The target was a bulb-type lectin domain-containing protein from Parachlamydia sp. Its site comprised a β-strand edge, the neighbouring sheet face and part of the N-terminal region. The starting design, a 70-residue minibinder, paired its second strand with that edge and laid its helix across the face. All structures and outcomes here were computed, and none was checked by experiment.

Target sequence: MKKLAALMVLFVCAFTPLTHMNALIPRAVIDQTTGNGAAAWNFFDGTEFVIQASILKNGVWGTTTTISESLNTSMDPRVAINSNGNVAVIWQGNDPITGLTLLYGTTYNQSLATWASPAAITTTSENVLQDSYLVSISSADEVLVTYSATQILTSVNSIRAIFCPSYGTWAAPIALSP

Starting binder: MRRRDTVRVPRTAPDVEEMVKQLVLAFSAEIAPELEADGDPPDIIEILDATLIGEDDDYYVFEVDYIATR

Predicted structure:
Amino acid sequence: MKKLAALMVLFVCAFTPLTHMNALIPRAVIDQTTGNGAAAWNFFDGTEFVIQASILKNGVWGTTTTISESLNTSMDPRVAINSNGNVAVIWQGNDPITGLTLLYGTTYNQSLATWASPAAITTTSENVLQDSYLVSISSADEVLVTYSATQILTSVNSIRAIFCPSYGTWAAPIALSP
Amino acid sequence: MRRRDTVRVPRTAPDVEEMVKQLVLAFSAEIAPELEADGDPPDIIEILDATLIGEDDDYYVFEVDYIATR
């Protein structure tokens, strides 16, 4: 039986566990037709922020994996799932030399139950606008990423896209708008 | 369309990882069945944001933003 009347030691719980939860902006997806899902979140490993993710299958969470590379600050993931149970995750990180925002990505292969090695999918030729990126994955396991960025050489802002074909590698970014 | 509802997550979650996992399970138990019962259930639900808005003895109460698509 739930105690709805007791707003008990709220501010004590709010301070300690809330500081961990207030830094948490999880992204998750649920495929209602299969019961498969995925979640990704920011995790401070004691040294830096990394991206952790887990796969939901048949109502049960799998092993949590650190999907980002070490030595980069990695934050603010976006997650997509398709009807095959394949997952794409993208996130932002900072290039340590230039300070520019880059995008990184990986995919989960449901049949192999494995994450691909993460890759930088943008370069230091552009500065990605934080919070501008989205990811989707088609039923044919094709990944599409869209984002906004400023080109370093020209200072031109544009909306851009990155495509990853089924069982392929991330293609170079292209402009969708001037 | 972006939607917003509340879910309750057991206070027993010891860290960020378990909090996220329990939040998704609570969403699946509390909100997803209501969407299915509307007669045009979504194929994909995307949880975009979860904000702690309160708590009691047994639960954290989150406000969750999400998109439901076919």

## Variant 1: Arg8Gln + Met19Phe + Asp57Ser + Phe62Tyr

The binder's helical Met19 and third-strand Phe62 both rested on target Met21, while first-strand Arg8 and loop residue Asp57 had no lasting contact. The computed verdict on these substitutions was a large loss. No reliable binding mode emerged. Two larger side chains may have crowded Met21, but neither was tested alone.

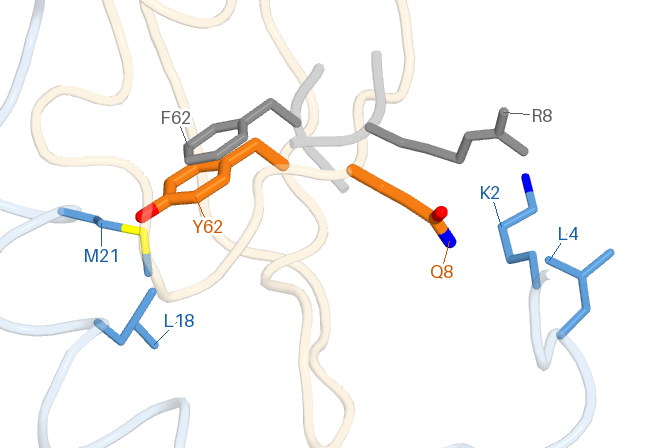
Arg8Gln and Phe62Tyr overlaid on the earlier pose, with old side chains gray, new ones orange, and target Lys2, Leu4, Leu18 and Met21 blue. Throughout, dashed lines are the polar contacts of just the one model drawn; the text counts only contacts that most of the models share.

## Variant 2: Ile44Lys + Ile45Ser + Glu46Val + Glu55Asp

Along the binder's second strand, Ile44, Ile45 and Glu46 lay against target Asp31, Gln32 and Val29 respectively, and Glu55 had no regular partner. With these substitutions, recognition was predicted to deteriorate relative to the incumbent, still the starting design. In a shifted pose, Lys44 hydrogen-bonded to the backbone of target Ile81, and Ser45 bonded to Gln32 while staying paired with target Ile30. Val46 only grazed the surface. The new polar contacts perhaps failed to repay the lost packing.

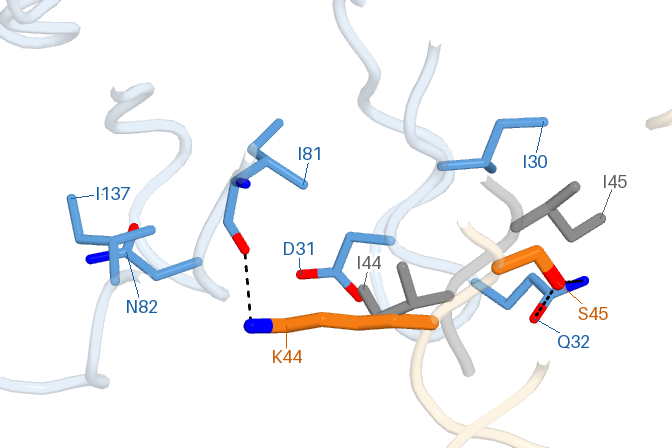
Ile45Ser and Ile44Lys with target Ile30, Asp31, Gln32 and Ile81.

## Variant 3: Lys21Glu

Lys21, on the binder's helix, lay against target Trp61, bonded to it through the backbone, and also hydrogen-bonded to target Thr64. Under Lys21Glu, the modelled interaction was strongly disfavoured. The binder could no longer be placed with confidence. Lysine's long chain can lie along an indole while its amine donates hydrogen bonds, a combination that the shorter, acidic glutamate probably could not supply.

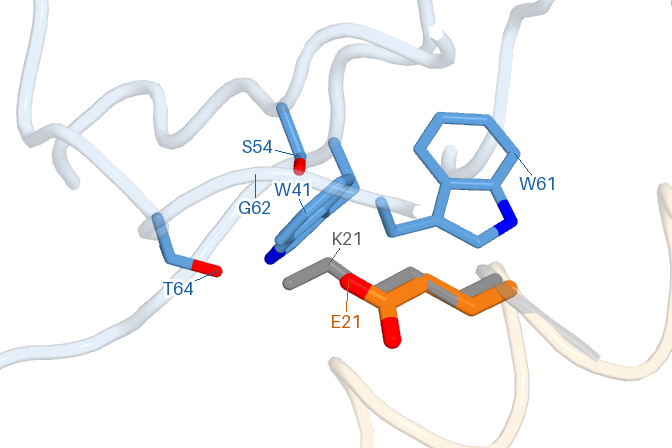
Lys21Glu with target Trp41, Trp61, Gly62 and Thr64.

## Variant 4: Ile44Leu

The binder's second-strand Ile44 leaned on target Asp31. With Ile44Leu, the predicted hold on the target tightened, and this variant became the incumbent. Leu44 only brushed target Val29, Ile30, Asp31 and Ile81, while binder Val16 gained contact with target Phe43. The local contacts did not explain the improvement.

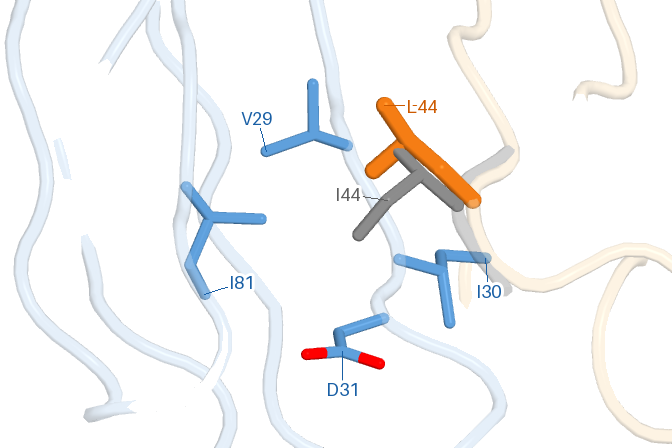
Ile44Leu with target Val29, Ile30, Asp31 and Ile81.

## Variant 5: Val16Thr + Met19Tyr + Lys21Trp + Asp43Tyr

On the binder's helix, Val16 touched target Leu24, Trp41 and Phe43, Met19 met target Met21, and Lys21 engaged target Trp61 and Thr64. Second-strand Asp43 paired with target Gln32 and touched Thr33. According to the prediction, this variant bound far worse than the incumbent. It had no dependable pose. Losing Lys21 was a plausible cause, given variant 3, though the other substitutions could have contributed.

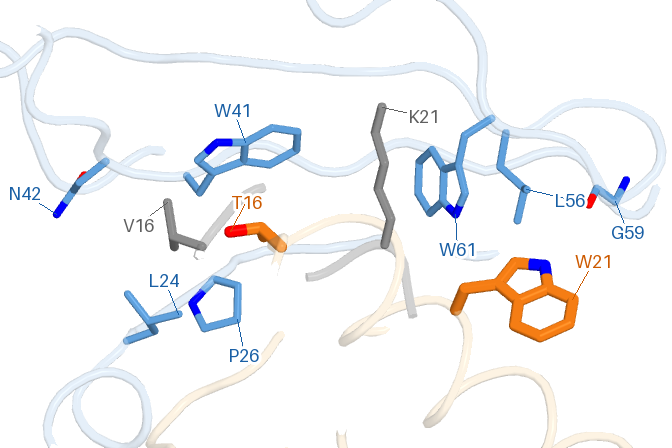
Lys21Trp and Val16Thr overlaid on the earlier pose, with target Leu24, Trp41 and Trp61.

## Variant 6: Ala32Met

Ala32, farther along the binder's helix, scarcely reached target Gln32. Swapping in methionine gave a stronger predicted binder, which was carried forward with Leu44. Met32 packed against Gln32, the pose moved, and binder Ile45 transferred its packing from Gln32 to target Ile30. The longer, flexible side chain probably filled space that alanine had left empty.

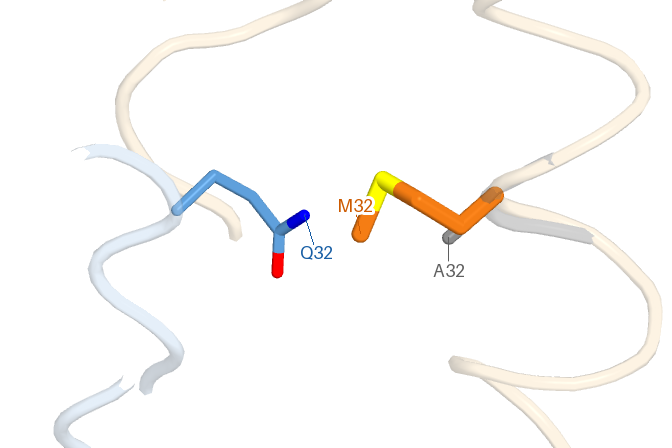
Ala32Met beside target Gln32, with the old binder overlaid on the new pose.

## Variant 7: Leu52Tyr

The binder's second-strand Leu52 now only skimmed target Leu7. The computed verdict on Leu52Tyr was roughly neutral, so the incumbent stayed. Tyr52 found no steady partner, although a shift in pose brought binder Met19 and Phe62 onto target Met21. Neither side chain seemed to contribute much at position 52 in this setting.

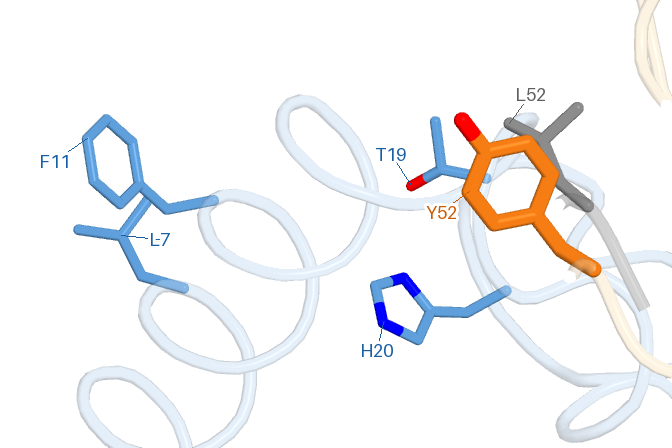
Leu52Tyr with target Leu7, Phe11, Thr19 and His20.

## Variant 8: Arg11Tyr + Ile45Lys + Glu46Ala + Glu55Tyr

Binder loop residue Arg11 grazed target Lys3. In the second strand, Ile45 paired with and packed against target Ile30, Glu46 brushed target Ala28 and Val29, and Glu55 had no lasting contact. Recognition was predicted to deteriorate sharply with these substitutions. The tyrosines reached the target's N-terminus, and Lys45 kept the backbone pairing but turned its side chain to target Gln32. Meanwhile binder Val16, Lys21 and Asp43 lost contacts with target Trp41, Gly62 and Thr33 respectively, which may have outweighed the additions.

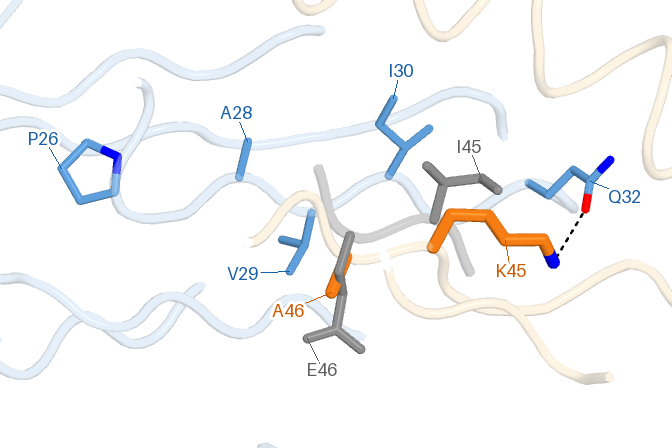
Ile45Lys and Glu46Ala with target Ala28, Val29, Ile30 and Gln32.

## Variant 9: Val24Tyr

The binder's helical Val24 nestled against target Ile30 and Trp61. Under Val24Tyr, the modelled interaction was heavily disfavoured. Tyr24 reached target Pro26, Ala28, Ala39 and Trp61, but the pose shifted. Binder Val16 left target Trp41, and Trp61 lost both the packing of binder Leu25 and the backbone bond from Lys21. The ring was probably too large for the space and displaced the helix.

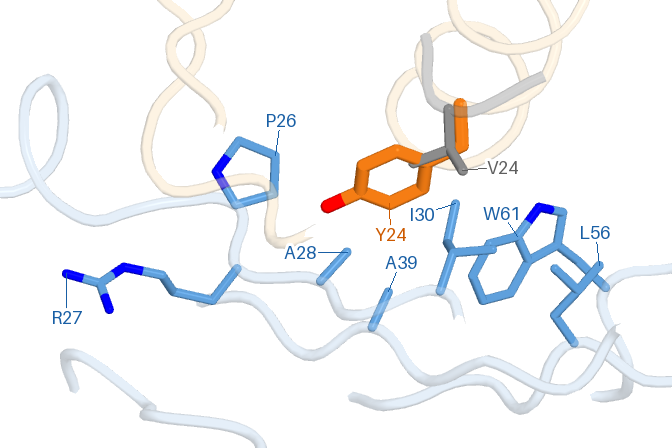
Val24Tyr with target Pro26, Ala28, Ile30, Ala39 and Trp61.

## Variant 10: Phe27Arg + Asp49Tyr + Thr51Arg + Leu52Tyr

These binder residues made only glancing contacts: helical Phe27 with target Ile30, and second-strand Asp49, Thr51 and Leu52 with the target's Asn22–Ile25 stretch, Met21 and Leu7 respectively. With the substitutions, the predicted hold loosened greatly. No trustworthy pose remained to show why, although Leu52Tyr alone had been tolerated.

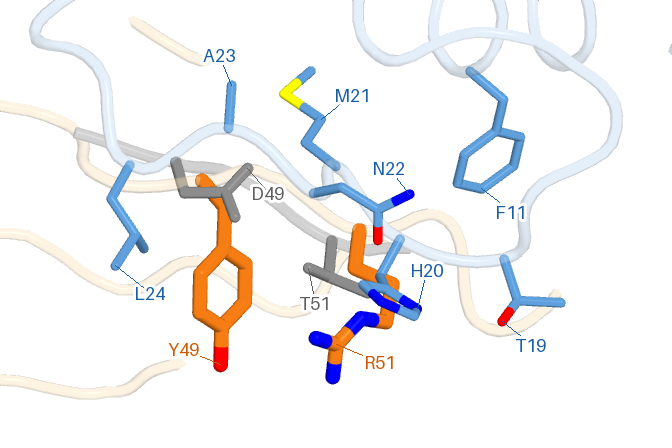
Thr51Arg and Asp49Tyr overlaid on the earlier pose, with target Met21, Asn22, Ala23 and Leu24.

## Variant 11: Leu52Ser

Binder Leu52, still just within reach of target Leu7, became a small polar residue. According to the prediction, the variant bound about as well as the incumbent, which was retained. The pose shifted and Ser52 lightly touched target Asn22, again suggesting an undemanding position.

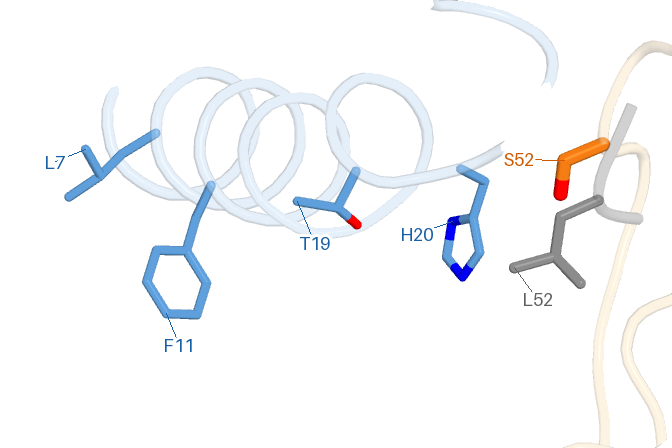
Leu52Ser with target Leu7, Phe11, Thr19 and His20.

## Variant 12: Asp49His

The binder's second-strand Asp49 skirted target Asn22 through Ile25. Swapping in histidine left predicted binding about level with the incumbent, and the change was not kept. His49 settled against target Ile25 and binder Tyr60 against target Leu18, but this extra packing apparently added little.

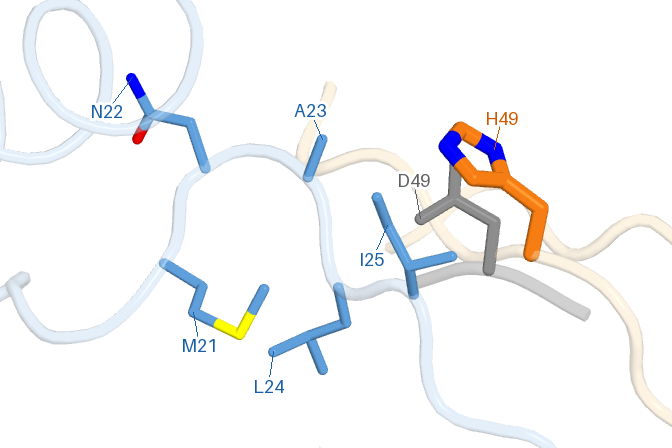
Asp49His with target Met21 through Ile25.

## Variant 13: Val16Gln + Met19Ile + Val20Ile + Leu52Tyr

On the binder's helix, Val16 touched target Leu10, Trp41 and Phe43, Met19 shared Leu10, and Val20 shared Trp41. Second-strand Leu52 grazed target Leu7. The computed verdict was a gain, and all four substitutions entered the incumbent. In the new pose, Gln16 hydrogen-bonded to the backbone of target Asn42 and joined Ile19 against target Met21. Ile20 spanned target Pro26 and Trp41, and Tyr52 met target Leu18. Since Leu52Tyr alone had been neutral, the helix substitutions probably mattered, perhaps by combining a polar anchor with closer packing, but their shares could not be separated.

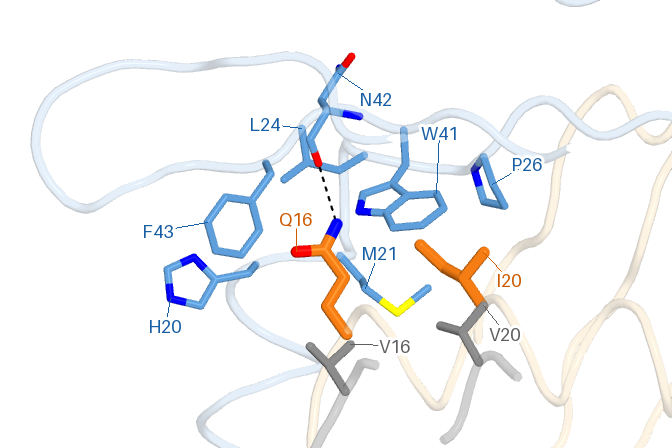
Val16Gln and Val20Ile with target Met21, Pro26, Trp41 and Asn42.

## Variant 14: Arg11Phe

Arg11, in a binder loop, had no persistent contact in this pose. With phenylalanine there, recognition was expected to continue essentially unaltered, and the incumbent stood. Phe11 merely brushed target Lys2, probably burying too little of its ring to matter.

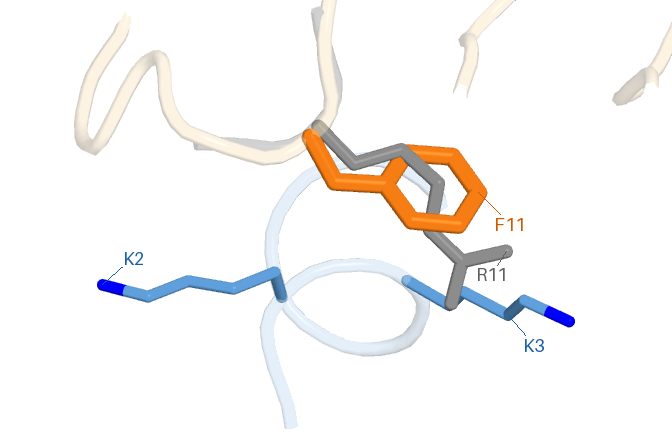
Arg11Phe near target Lys2 and Lys3, with the old binder overlaid on the new pose.

## Variant 15: Phe27Pro

The binder's helical Phe27 made marginal contact with target Ile30. Under Phe27Pro, the predicted interaction was strongly disfavoured. Pro27 had no stable partner and the pose moved, separating binder Ile20 from target Pro26 and breaking the hydrogen bonds from binder Lys21 to target Trp61 and Gly62. Proline lacks the amide hydrogen that a helix needs, so it probably distorted the scaffold carrying those contacts.

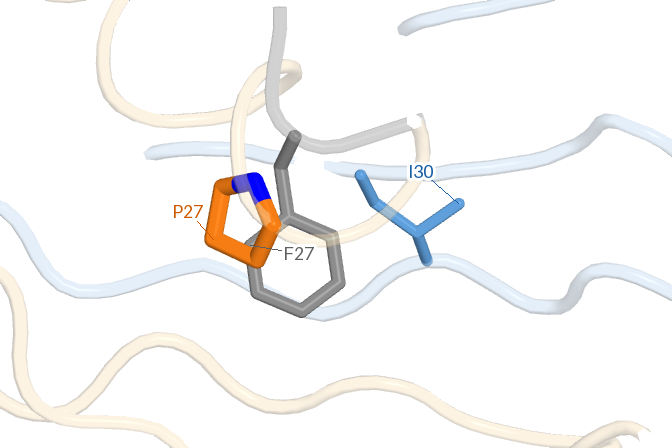
Phe27Pro beside target Ile30.

## The resulting design

The best design was variant 13, carrying Val16Gln + Met19Ile + Val20Ile + Ala32Met + Ile44Leu + Leu52Tyr. It was predicted to bind far better than the start, with a confidently modelled interface.

Final binder: MRRRDTVRVPRTAPDQEEIIKQLVLAFSAEIMPELEADGDPPDLIEILDATYIGEDDDYYVFEVDYIATR

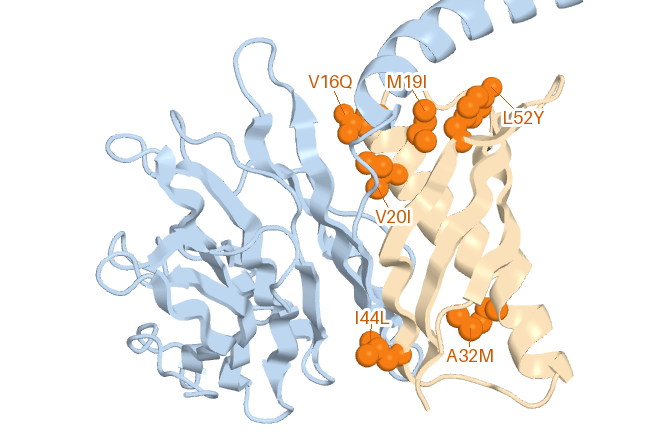
The final complex, with the target pale blue, the binder pale orange and side chains that differ from the start as orange spheres.

The predictions favoured a binder whose strand paired through the backbone at positions 43, 45 and 47 with target Gln32, Ile30 and Ala28. Leucine was preferred to isoleucine at 44. Isoleucine suited 45, although its polar replacements were tried only alongside other substitutions.

On the binder's helix, they favoured Lys21 against target Trp61, Gly62 and Thr64, a compact valine at 24, and methionine at 32 reaching target Gln32. Binder Glu17 and Leu25 also covered the target's tryptophans but were never varied. Glutamine at 16 and isoleucines at 19 and 20 were favoured as a group, together with Tyr52.

Single substitutions at binder positions 11, 49 and 52 made little predicted difference. The clearest things to avoid, by these predictions, were an acidic residue at 21, a bulky ring at 24 and a proline within the helix at 27.